# Mutating a minibinder against an Actinomycetes heme-binding protein

The target was a heme-binding protein from an Actinomycetes bacterium.

Target sequence: MAITTLEYMTEKQPYTVLKRYPDMELRDYPAGMQIETEVSGDFINAGSIGFRPLVNFISGNNRARQAIAMTAPVIQESVTTGRHKVRFVMPEEMDESNTPSPADSNVAVVRVPAHLAAARKFGGSWNKEKFESEGTKLLEEVSKAGLVPQGNLYWSRFDPPWKPGFLKHNEVLIRVKKAG

Starting minibinder: QNYKEDLFAFKFKEGGKRYIWFILFRDTPDGMKIKWAVVPESELNPETNSIFVKLGDELYHVYLLQ

Predicted structure:
């Protein structure tokens, strides 16, 4: 069978570190383009389920039939129990003018405005209880820092499934505003 | 033949070497199945731009398009 090849995760979502805390970072994320799908399933499996339509998009299942490199991370947010948003970050050179429209109605192109986020890095295999525990720790650190949470926790996965858990780079994040 | 397959290939570098990650999505009556493999790019036949890759228990002859 014949298939097109793509570049894999050679680029990471850009940000500036504004302040380092012992257990988290405060980051300034520039505006950027993302693609999103919403899927049903448990938290751990949602990423795999949502991965397929997003990979289809970057492989040319878009109205421009354009191949787009895969970046890091893959982003996941729970909407409700059993429903999750999964996102890919578009390469930094892409903006509203050159990001193609989706061909699949289950995929949306989203402009994410510039924002602040608190981020907590952690390792290990993908495990729901671990991800939830790390989220709780992030919220505690955000509170201690006097930052104001905006919206929900979300998770970023930087590594492919074949990387051993002790080498995996995961993050839990939440958008924030400074107090006052 | 009631199943659909999507096969993707991603090139990456690690440790100074180049690799290809193959991901197969297959719709089956029991749900969607995912199989993957990572192979060195050096195993690619340069004359045909093709490679044999095992995905699960099946062997695929894959031709890479540019």

All structures and binding outcomes described here were predicted by computation, and none was measured in an assay.

## 1. D6L+H61L

Binder Asp6, on strand 1, formed a salt bridge with target Arg52, while His61, on strand 5, shared a backbone hydrogen bond with target Met1. Making both leucine gave a predicted loss against the starting design, which remained the current lead. Leu61 kept the backbone bond, but Leu6 only grazed target Arg52 and Asn56. The missing salt bridge was the likelier cause, though neither mutation was tried alone.

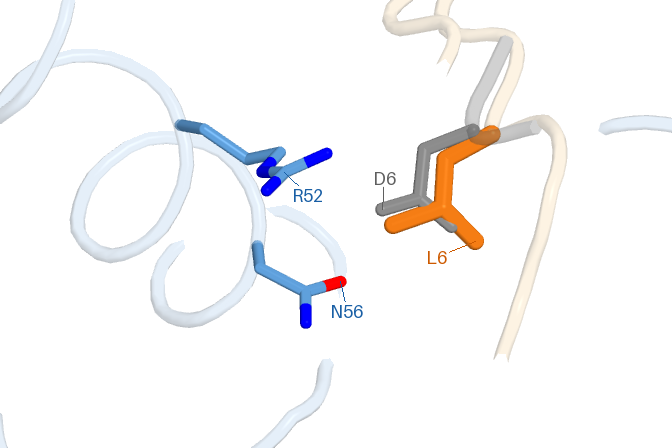
D6L beside target Arg52 and Asn56, with the old side chain gray, the new one orange and target residues blue. Throughout, dashed lines are the polar contacts of just the one model drawn; the text follows the consensus of the predictions, so the two can differ.

## 2. E14F+F25D

On binder strand 1, Glu14 just reached target Trp162; on strand 2, Phe25 lay against target Phe51 and Arg52. The pair was predicted to impair binding severely. The variant could not be placed reliably on the target, leaving no contacts to distinguish the two mutations.

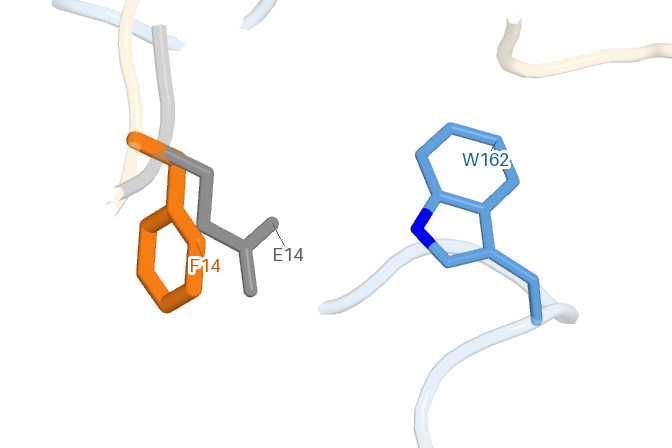
E14F near target Trp162, with the variant superimposed on the earlier design's pose.

## 3. W21R

Trp21, on binder strand 2, sat among target Tyr8, Phe51, Pro161 and Trp162. Arginine brought a large predicted loss. It only brushed target Pro160 and Trp162, and binder Phe12 also lost contact with Trp162. A flexible, charged side chain probably made a poor partner for this cluster of rings.

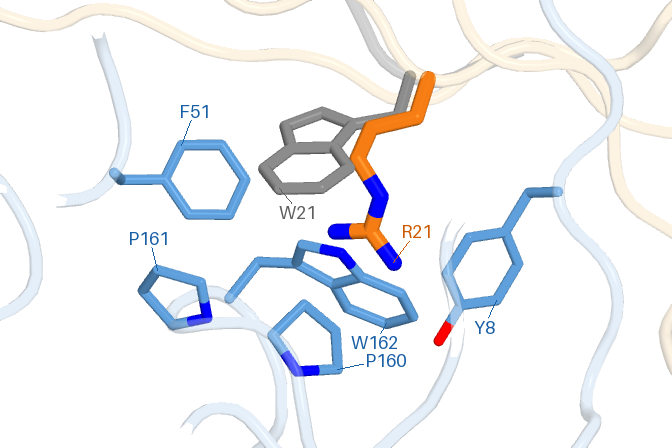
W21R with target Tyr8, Phe51, Pro160, Pro161 and Trp162.

## 4. F25D

This variant changed only binder Phe25, the ring resting on Phe51 and Arg52 of the target helix. The predicted loss was large, and no dependable binding mode emerged. F25D was thus damaging without E14F, presumably because a short carboxylate could not replace the ring's nonpolar surface, even near an arginine.

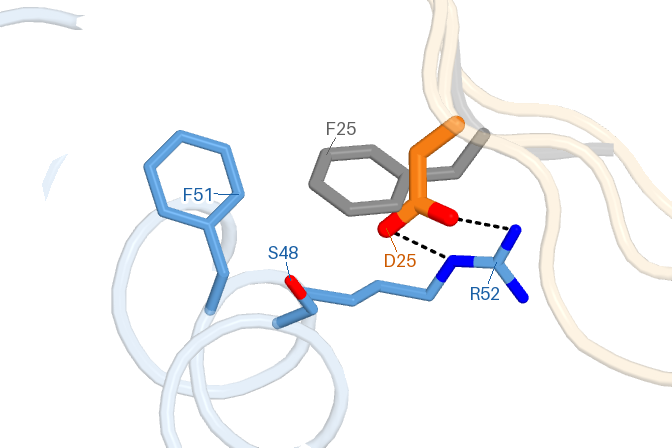
F25D with target Ser48, Phe51 and Arg52.

## 5. F8M

From strand 1, binder Phe8 covered Val55, Asn56 and Ser59 along the target helix. Methionine was predicted to impair binding. It still met Val55 and Asn56 but no longer Ser59, suggesting that a broad ring covered this surface better than a slender chain.

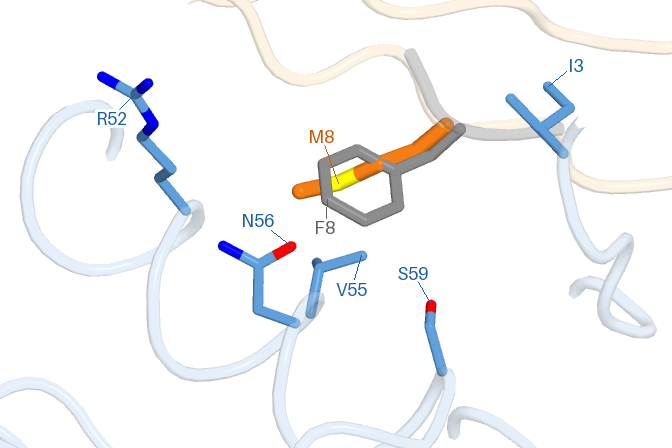
F8M with target residues including Val55, Asn56 and Ser59.

## 6. W21Y

Tyrosine replaced binder Trp21, whose indole touched target Tyr8, Phe51, Pro161 and Trp162. The result was a predicted gain, and this variant became the current lead. Tyr21 kept all those partners except Phe51, while binder Phe12 lost its contact with target Tyr8. The contacts alone did not explain the gain. Taken with W21R, it suggested that the site favored an aromatic ring, with the smaller one perhaps fitting more easily.

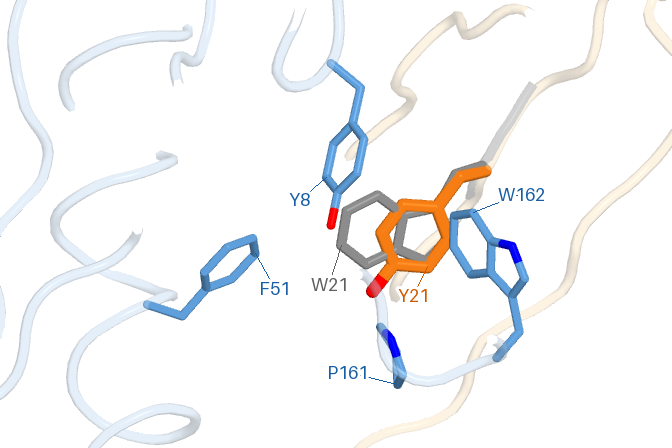
W21Y among target Tyr8, Phe51, Pro161 and Trp162.

## 7. L7Y+D27L

Binder Leu7, on strand 1, leaned against target Met1 and Ile3, and Asp27, on strand 2, formed a salt bridge with target Arg52. Together the mutations produced a large predicted loss, with no trustworthy model of the complex. Removing the charge pair or crowding the target's N-terminus could each have contributed.

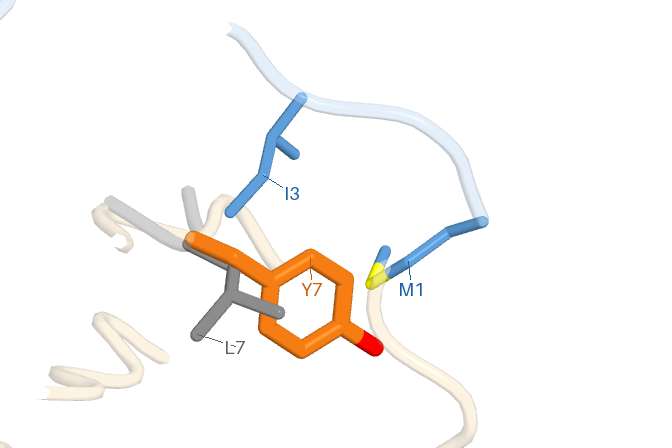
L7Y near target Met1 and Ile3, with the variant overlaid on the earlier design's pose.

## 8. M32Q

In the current lead, Met32 on binder strand 3 contacted target Ile49 and Arg52. Glutamine, similar in length but polar, was predicted to impair binding. It hydrogen-bonded to Arg52 but gave up Ile49, and the new bond apparently did not repay the lost nonpolar contact.

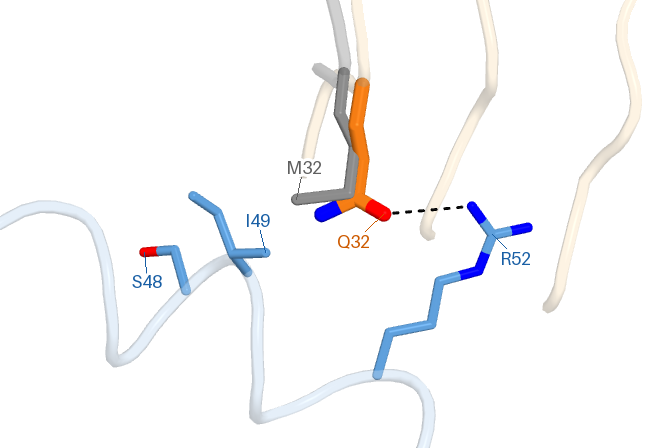
M32Q beside target Ser48, Ile49 and Arg52.

## 9. F25I

Isoleucine took the place of binder Phe25, against target Phe51 and Arg52. A large predicted loss followed. Ile25 kept both partners, and binder Lys4, Ala9 and Phe12 even gained contacts with target Arg52, Thr5 and Tyr8, respectively, so the contacts offered no clear explanation. Since aspartate also fared badly, the position probably needed a flat aromatic face, beyond mere hydrophobicity.

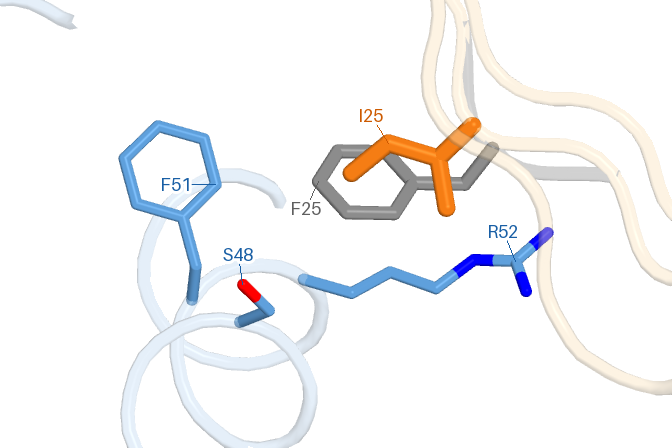
F25I with target Ser48, Phe51 and Arg52.

## 10. K11W+Q66F

Lys11, on binder strand 1, touched target Thr5 and made backbone hydrogen bonds with target Leu6 and Tyr8; the binder's C-terminal Gln66 had no consistent partner. The two mutations were predicted to improve binding and joined W21Y in the current lead.

Trp11 kept the backbone bonds and spread over target Thr5, Leu6 and Glu7. Binder Phe66 and Ala9 also met Thr5, and binder Leu65 gained a backbone bond to it. Meanwhile, binder Asp6 lost a hydrogen bond to target Asn56, and binder Phe22 left target Ile3. Fuller enclosure of the target's N-terminal segment plausibly explained the gain, but neither mutation could be credited alone.

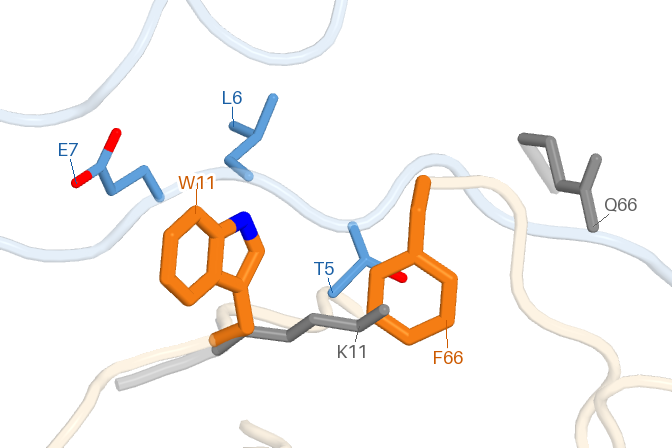
K11W+Q66F around target Thr5, Leu6 and Glu7.

## 11. F8M+F10W

Both mutations fell on binder strand 1, where Phe8 covered target Val55, Asn56 and Ser59, and Phe10 nestled among target Leu6, Tyr8, Val55 and Met70. The predicted loss was large, and the binder's placement became uncertain. F8M had cost less on its own, though in an earlier background, so the bulk of Trp10 may have added to the damage.

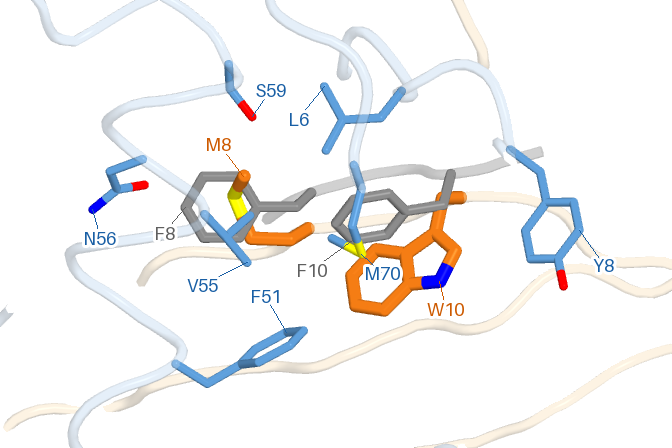
F8M+F10W with target Leu6, Tyr8, Phe51, Val55, Asn56, Ser59 and Met70.

## 12. F10Q+Y63W

Binder Phe10 occupied that same hydrophobic pocket, while Tyr63, on strand 5, touched target Ala2 and paired with the backbone of target Ile3. This variant was predicted to impair binding greatly and yielded no reliable complex. Burying a polar amide in the pocket was a plausible cause, although Y63W could not be excluded.

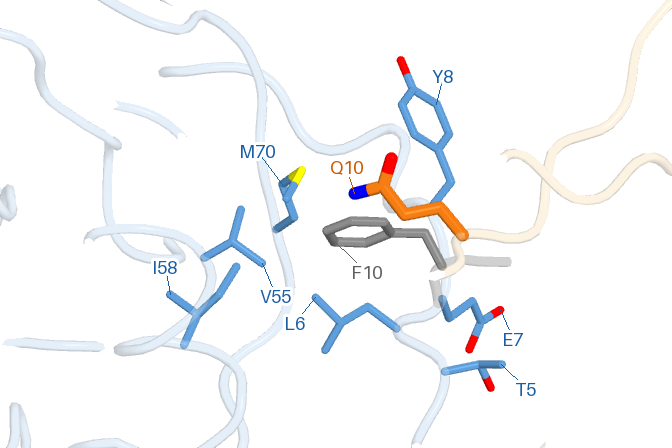
F10Q with target residues including Leu6, Tyr8, Val55 and Met70.

## 13. A9L

Ala9, on binder strand 1, tucked against target Ile3 and Thr5 and shared a backbone hydrogen bond with target Leu6. Enlarging it to leucine caused a large predicted loss, leaving no well-defined binding mode. With the backbones so close, there was probably room for little more than a methyl group.

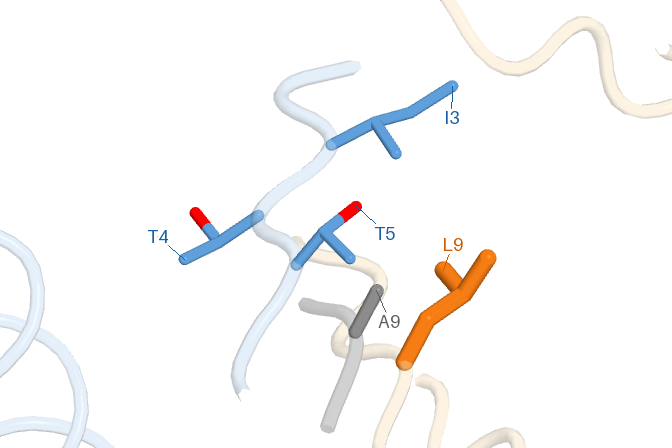
A9L beside target Ile3, Thr4 and Thr5.

## 14. F10I

Isoleucine replaced binder Phe10 amid target Leu6, Tyr8, Val55 and Met70. It was predicted to impair binding sharply. Ile10 retained Leu6 and Tyr8 but traded Val55 and Met70 for target Phe51. Binder Ala9, Trp11 and Tyr21 each lost some contact, and additions elsewhere, including a salt bridge from binder Arg18 to target Glu7, did not compensate. The shorter, branched side chain likely filled the pocket poorly.

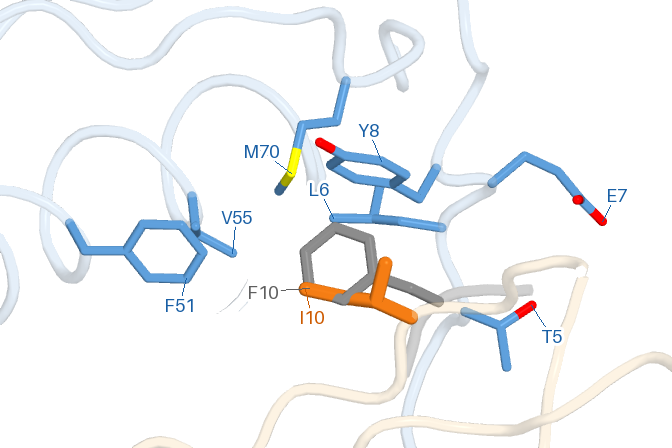
F10I with target residues including Leu6, Tyr8, Phe51, Val55 and Met70.

## 15. Y21W

Binder Tyr21, which touched target Tyr8, Pro161 and Trp162, reverted to tryptophan, now alongside K11W+Q66F. This gave a predicted loss, so tyrosine stayed. Trp21 kept those partners and added target Met70, while binder Phe10 reached target Ile58. The extra contacts did not account for the outcome, but tyrosine was preferred in both backgrounds.

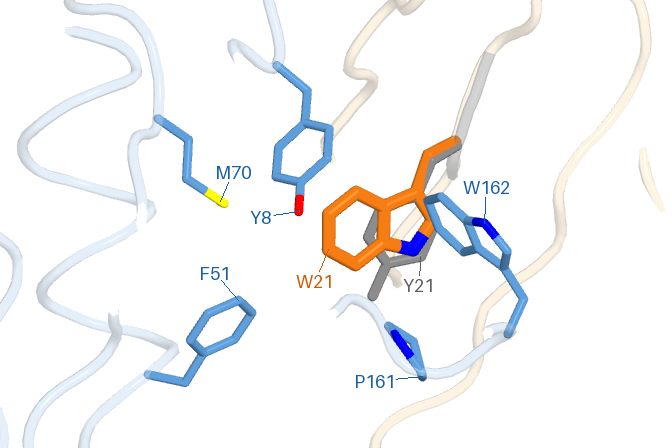
Y21W with target Tyr8, Phe51, Met70, Pro161 and Trp162.

## What the target wants from a binder

The best design carried K11W+W21Y+Q66F and showed a large predicted gain over the start, with a confidently modelled interface.

Final sequence: QNYKEDLFAFWFKEGGKRYIYFILFRDTPDGMKIKWAVVPESELNPETNSIFVKLGDELYHVYLLF

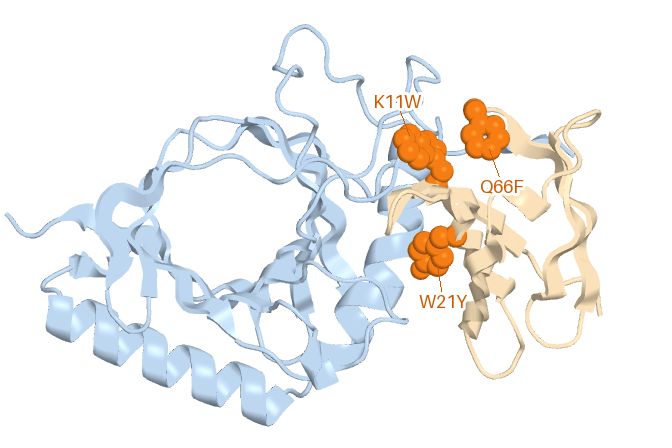
The final complex, with the target pale blue, the binder pale orange and the K11W+W21Y+Q66F side chains as orange spheres.

The predictions favored a binder whose strands 1 and 5 gripped the target's N-terminal segment through backbone hydrogen bonds. That grip did best with a small alanine at binder position 9 and with Trp11 and Phe66, tested only together, against target Thr5.

Toward the target helix and its adjoining pocket, they favored phenylalanine at binder positions 8, 10 and 25, and nonpolar methionine at 32. Binder Asp6 and Asp27, both paired with target Arg52, appeared worth keeping, though neither was changed alone. Against target Tyr8, Pro161 and Trp162, binder position 21 did best with an aromatic ring, tyrosine ahead of tryptophan.

The changes to avoid, by these predictions, were added bulk at binder position 9, charged or polar groups at 21, 25 or 32, and aliphatic substitutes for the phenylalanines at 8, 10 and 25.